Design review of a minibinder against a DUF4404 protein

The target was a DUF4404 domain-containing protein from Planctomycetota, possibly one domain of a longer chain.

Target sequence: MKKTILLEKLEQLRAELAASSALDEGSHEQLQSLINDIERAVDAPPSEDEGILSGEVQDLVLKFETEHPQITSALNQVASALANLGI

Starting 90-residue binder: SRHLQKNLDSIEKNLARLKEMLASGKASPQLIAERKESLNAFLANNARKGIAAGDIEMMKKALSLIEEMEKAGVADEELKEVKKEVEAAL

A model of the two together, with the target as the first chain:
């Protein structure tokens, strides 16, 4: 159930990323890489590297919050879902 | 774990930004609510990881951040319970 919620929030972030034509290529790649890393973490046994992903999501929220409100909202929802999994 | 220090540093930066958003009055109520929710959950998770690891320095830093969030009026009920857990573990 909690993994399903995280995967749903990741799909919402993926949709917002696909709908955004204003992002530069570097930011697009950064968000795509994050999505891929979270998906791998969901499928893998817990590891210390999972702590990095939670911090990266919070840092990315800071990066996008002023100019990209829909991406920011999707990132916040991913952050909450990650925390609910104990990642 | 060594990621605890990085995550607590990130929480500190995000809390500073949340305080700025609250002081300016320009951020939407929905953005503020989402930032509060994710930051509370993130700190609670990392404080509990510090407890599980027995990392006294990280527990002290987490406690300080929880107290800052309480002072700013943004700490939720779960975080207040986590504060008690950290205090009991110290």
């Amino acid at each position: 159930m909690k993994k399903t919620i995280l995967l749903e929030k990741l799909e919402q972030l993926r949709a917002e990323l696909a709908a955004s034509s204003a992002l530069d290529e570097g930011s697009h790649e950064q968000l795509q890489s994050l999505i891929n890393d979270i998906e791998r973490a969901v499928d893998a046994p817990p590891s210390e590297d999972e702590g990095i992903l939670s911090g990266e999501v919070q840092d990315l929220v800071l990066k996008f919050e002023t100019e990209h409100p829909q991406i920011t909202s999707a990132l916040n929802q991913v952050a909450s879902a990650l925390a609910n999994l104990g990642i | 774990s060594r990621h605890l220090q990085k995550n607590l540093d990130s929480i500190e930066k995000n809390l500073a930004r949340l305080k700025e958003m609250l002081a300016s009055g320009k951020a939407s109520p929905q953005l503020i609510a989402e930032r509060k929710e994710s930051l509370n959950a993130f700190l609670a998770n990392n404080a509990r990881k510090g407890i599980a690891a027995g990392d006294i320095e990280m527990m002290k830093k987490a406690l300080s951040l929880i107290e800052e969030m309480e002072k700013a009026g943004v700490a939720d009920e779960e975080l207040k319970e986590v504060k008690k857990e950290v205090e009991a573990a110290l």

The site was a largely helical surface running from target Glu48 to Ile87, faced by the binder's first two helices. All structures and binding changes described here were computed, not measured. Each mutant was made from, and compared with, the best design so far, called the reference.

Ala41Gly and Phe42Arg were made together in binder helix 2, where Ala41 grazed target Ala83 and Phe42 lay against Ser54, Gly55 and Gln58. With this pair, predicted binding came out weaker than for the reference. The mutant could not be placed reliably on the target. Glycine may have loosened the helix, or arginine may have fitted poorly, but the effects could not be separated.

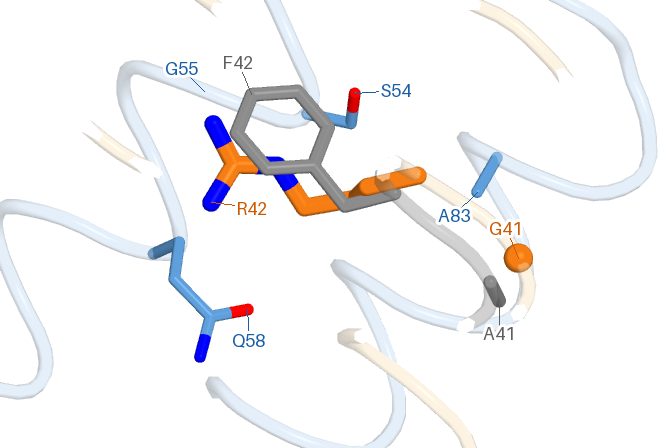
Ala41Gly and Phe42Arg near target Ser54, Gly55, Gln58 and Ala83, with old side chains gray, new ones orange and target residues blue. Only one of the repeated predictions is pictured each time, with dashes for its possible hydrogen bonds; the text counts only contacts that most of the models share.

His3Arg replaced a helix 1 histidine that rested on target Ile52. The substitution made no real difference to predicted binding. Arginine kept that contact and formed a salt bridge with target Asp49, perhaps too exposed to water to add much.

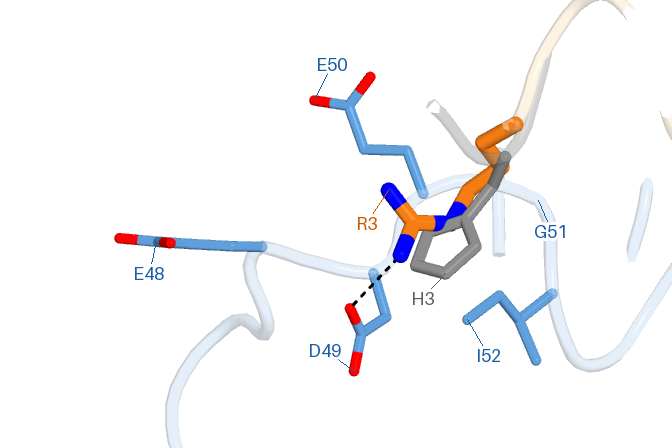
His3Arg beside target Glu48 through Ile52.

Ser38Glu changed a helix 2 serine that sat against target Ala79. The prediction suggested that it may render the binder less potent than the reference. No dependable bound arrangement emerged, possibly because a longer, charged side chain lacked room there.

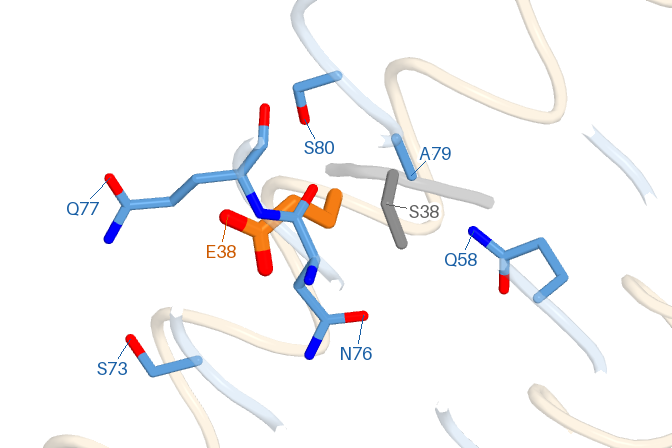
Ser38Glu with target Gln58, Ser73, Asn76, Gln77, Ala79 and Ser80.

Lys13Glu reversed the charge of a helix 1 residue that only brushed target Leu62. This mutant was predicted to engage the target about as strongly as the reference did. Glutamate settled against Leu62, and charge at this position seemed to matter little in this design.

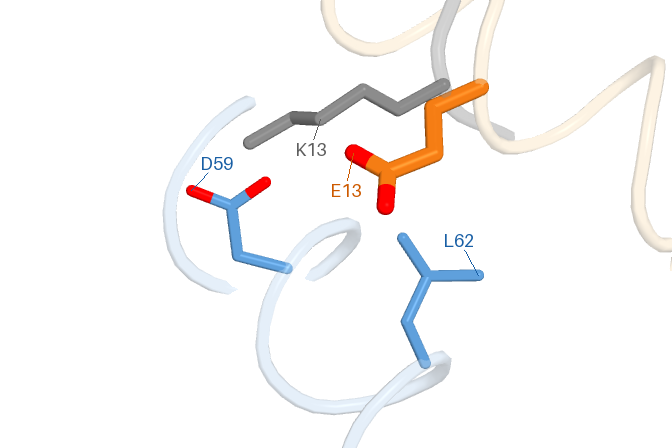
Lys13Glu near target Asp59 and Leu62.

Leu31Ile altered a helix 2 leucine in slight contact with target Thr72 and Asn76. When it was modeled, the complex was essentially unaffected. Isoleucine leaned on target Ser73 instead, apparently an even trade between similar hydrophobic side chains. The starting design remained the reference.

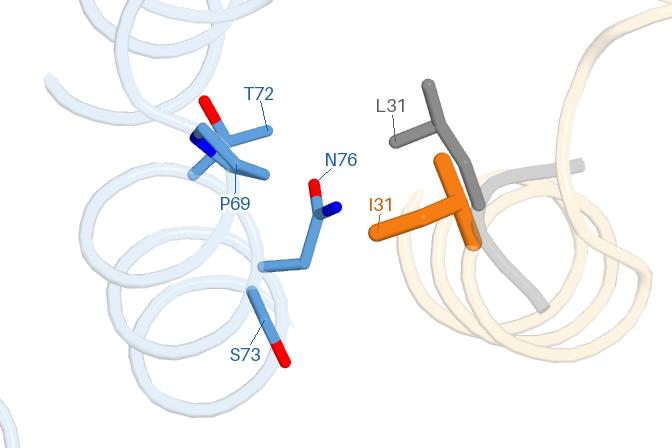
Leu31Ile near target Pro69, Thr72, Ser73 and Asn76.

His3Tyr returned to the histidine lying on target Ile52. With tyrosine, predicted binding came out stronger, and this mutant became the reference. The ring lay against target Glu48 and Gly51, where the absence of a glycine side chain probably left room for a broad, flat group. Farther away, binder Asn45 gained a hydrogen bond to the backbone of target Ala83 and a contact with Ile87, while binder Lys49 lost its bond to the Gly86 backbone. The benefit may therefore not have been purely local.

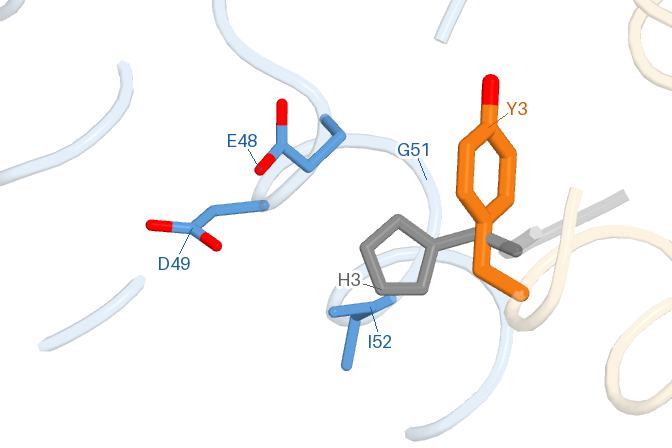
His3Tyr with target Glu48, Asp49, Gly51 and Ile52.

Ser38Gly removed the side chain of a serine that now lightly touched target Gln58, Asn76, Ala79 and Ser80. It made the binder worse in predicted binding. Glycine kept only faint contact with Gln58 and Ser80, and a new salt bridge from binder Lys6 to target Asp59 did not compensate. Along with the glutamate result, this suggested a pocket suited to a small side chain, though glycine's poor helix propensity could also have contributed.

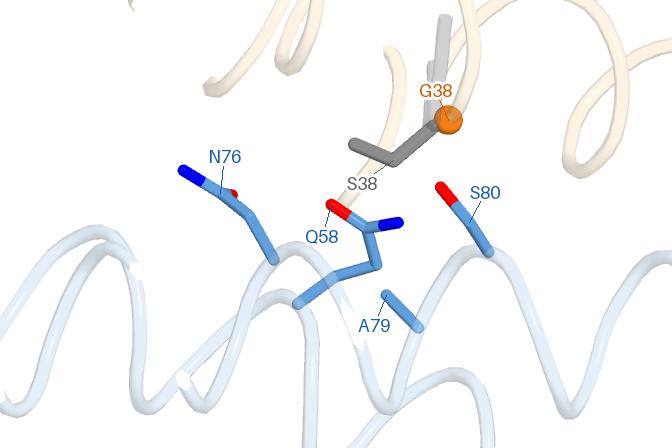
Ser38Gly with target Gln58, Asn76, Ala79 and Ser80.

Asn14Phe and Lys61Arg were introduced together. Binder Asn14, in helix 1, touched target Leu62, while binder Lys61, in helix 3, had no consistent contact. The pair was predicted to make the binder more potent, and both were carried into the new reference. Phe14 spread across target Gln58, Val61 and Leu62, whereas binder Arg61 still made no lasting contact. Covering that hydrophobic patch was the likelier cause, but neither substitution was tested alone. Binder Asn7, Glu34 and Lys49 also gained hydrogen bonds to target Gly55, Asn76 and Gly86, respectively, while Glu34 lost its packing on Asn76 and Asn45 lost its recent contacts.

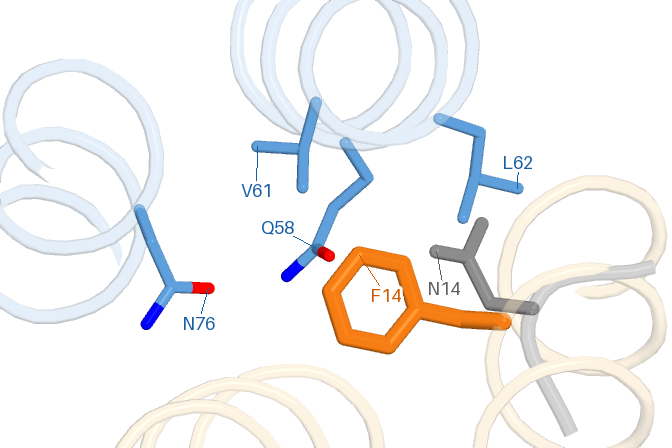
Asn14Phe with target Gln58, Val61, Leu62 and Asn76.

Ser38Lys replaced the serine, which by then hydrogen-bonded to target Asn76. The mutant was predicted to engage the target far less strongly than the reference did. Its position on the target was uncertain. Long side chains of both charges had now fared badly here, pointing to crowding more than to the sign of the charge.

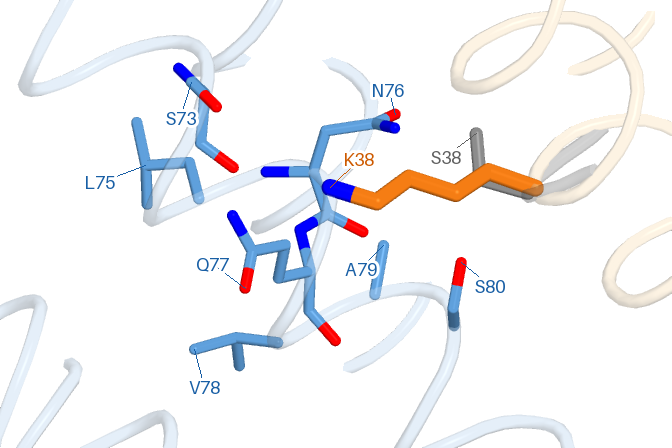
Ser38Lys, laid onto the earlier design's pose, with target Ser73 and Leu75 through Ser80.

Arg35Lys changed a helix 2 arginine that lay on target Val61 and formed a salt bridge with Glu65. When it was modeled, the complex was greatly destabilized. No reliable binding mode was found. Since lysine kept the positive charge, the site probably depended on arginine's reach and its flat guanidinium group, which can pack and donate hydrogen bonds at once.

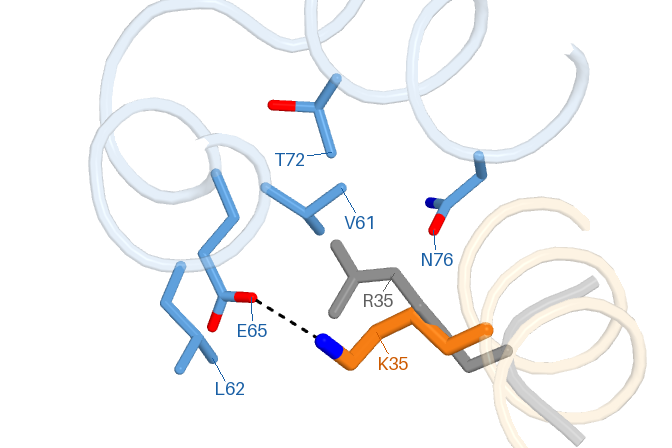
Arg35Lys with target Val61, Leu62, Glu65, Thr72 and Asn76.

Ser24Glu altered a helix 1 serine with no persistent target contact. With glutamate, predicted binding came out stronger, and the mutant became the reference. The new residue made no lasting contact either, so the interface did not explain the gain. Glutamate favors helices more than serine does, but any such effect here was conjecture.

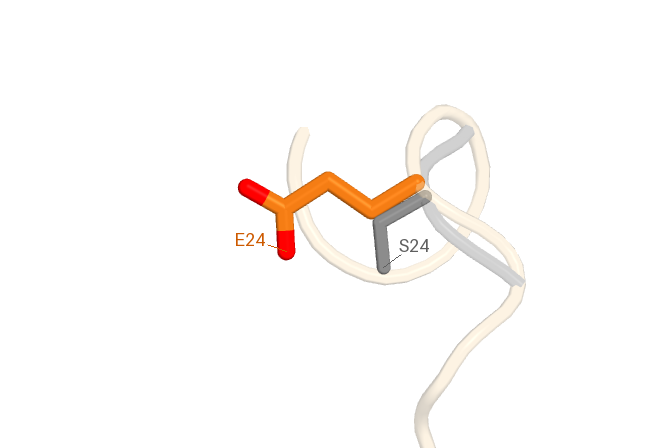
Ser24Glu, with no target residue close enough to be drawn.

Phe14Tyr added a hydroxyl to the binder ring covering target Gln58, Val61 and Leu62. It made predicted binding much worse. Tyrosine kept those contacts and even hydrogen-bonded to target Asn76, so the contacts alone did not account for the loss. Burying the hydroxyl may have cost more than the new bond repaid.

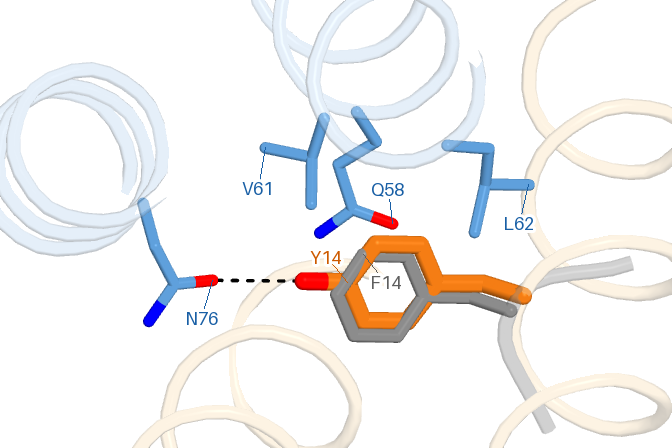
Phe14Tyr with target Gln58, Val61, Leu62 and Asn76.

Ala41Gln lengthened the helix 2 residue that skimmed target Ala83. The prediction indicated that it may leave the binder less potent than the reference. Glutamine pressed more fully against Ala83, and binder Ser38 gained a hydrogen bond to target Gln58. These additions did not explain the decline, although a larger polar group may have been awkward where the helices passed close together.

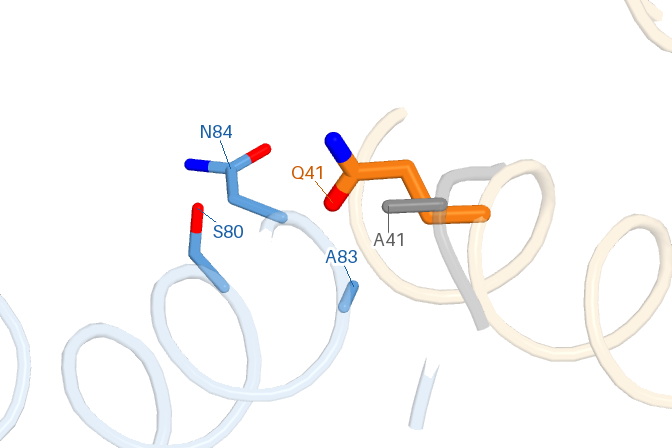
Ala41Gln near target Ser80, Ala83 and Asn84.

Phe42Tyr modified the helix 2 ring lying on target Ser54, Gly55 and Gln58. This mutant was predicted to engage the target less strongly than the reference did. Tyrosine retained those contacts and hydrogen-bonded to the Gly55 backbone. Binder Glu34 gained a bond to target Ser73, but binder Tyr3 lost contact with Gly51, hinting that the extra bulk shifted the binder.

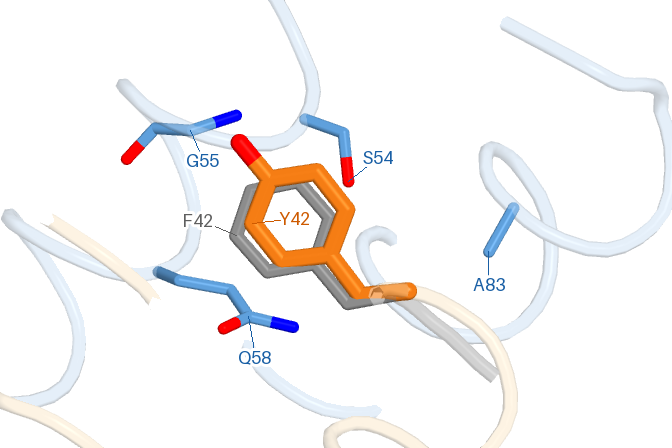
Phe42Tyr with target Ser54, Gly55, Gln58 and Ala83.

Phe42Asn put a small amide in place of the same ring on target Ser54, Gly55 and Gln58. When it was modeled, the complex was greatly stabilized, and this mutant became the reference. Asparagine touched only Gln58, but binder Lys13 gained a salt bridge with target Asp59, Glu34 a hydrogen bond to Ser73, and Ser38 a backbone hydrogen bond to Ser80. The ring may have been propping the helices apart, an inference consistent with the poorer results for tyrosine and for the arginine-containing pair.

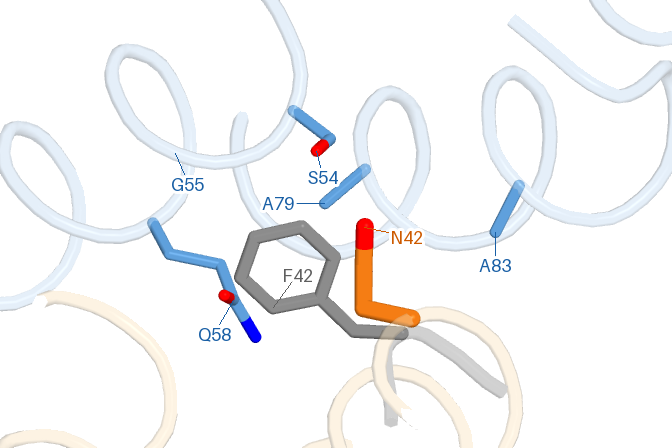
Phe42Asn with target Ser54, Gly55, Gln58, Ala79 and Ala83.

Lys13Glu and Phe14Asp together changed the lysine now paired with target Asp59 and the ring covering Gln58, Val61 and Leu62. With both, predicted binding came out far weaker than for the reference. Glu13 lost the salt bridge and merely grazed Leu62, while Asp14 touched only Gln58. Binder Asn7 and Ser10 lost their hold on target Gly55, despite added packing from Glu34 and Arg35 around Asn76. Uncovering the hydrophobic patch and placing acids near Asp59 probably both hurt. Lys13Glu had been neutral earlier, but before the salt bridge existed, so the blame could not be divided.

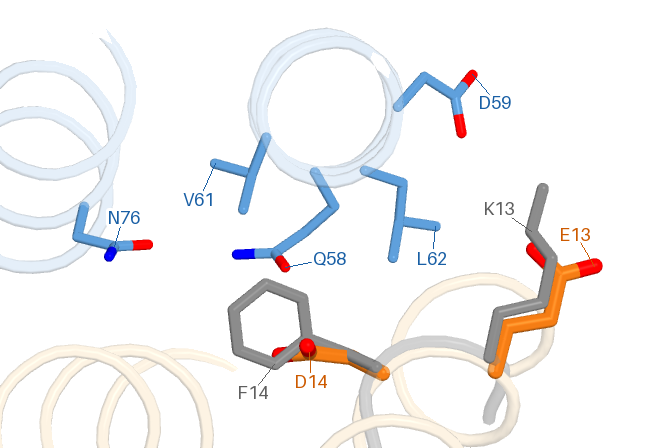
Lys13Glu and Phe14Asp with target Gln58, Asp59, Val61, Leu62 and Asn76.

The best design overall carried His3Tyr, Asn14Phe, Ser24Glu, Phe42Asn and Lys61Arg. It was predicted to bind far better than the starting design, with a confidently modeled interface.

Final sequence: SRYLQKNLDSIEKFLARLKEMLAEGKASPQLIAERKESLNANLANNARKGIAAGDIEMMKRALSLIEEMEKAGVADEELKEVKKEVEAAL

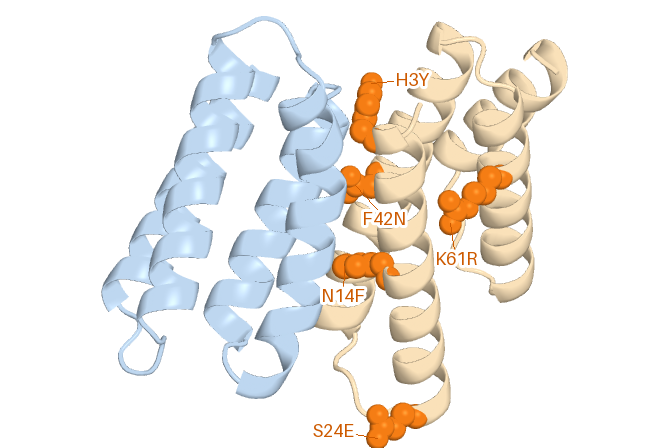
The whole final complex, with the target pale blue, the binder pale orange and side chains that differ from the start as orange spheres.

Along binder helix 1, the predictions favored tyrosine at position 3, over target Gly51 and Ile52, and phenylalanine at 14, over Val61 and Leu62. Polar residues completed that face, with Lys13 paired to target Asp59. Binder Asn7 and Ser10 hydrogen-bonded around target Gly55, and Arg17 paired with Glu65, though these three were never varied.

Along helix 2, the predictions favored arginine at 35, reaching target Val61 and Glu65, and small side chains beyond it: serine at 38 against Asn76 and Ser80, alanine at 41, and asparagine at 42 beside Gln58. Binder Glu34 and Asn45, also untested, held target Ser73 and Asn76 and the Gly86–Ile87 loop, respectively. The choices to avoid were tyrosine at 14, acids at both 13 and 14, lysine at 35, glycine or long charged residues at 38, and bulk at 41 or 42. An added hydrogen bond or salt bridge did not ensure better predicted binding, and this target appeared to reward a close fit, with a hydrophobic ring over Val61 and Leu62 and compact residues where the helices met.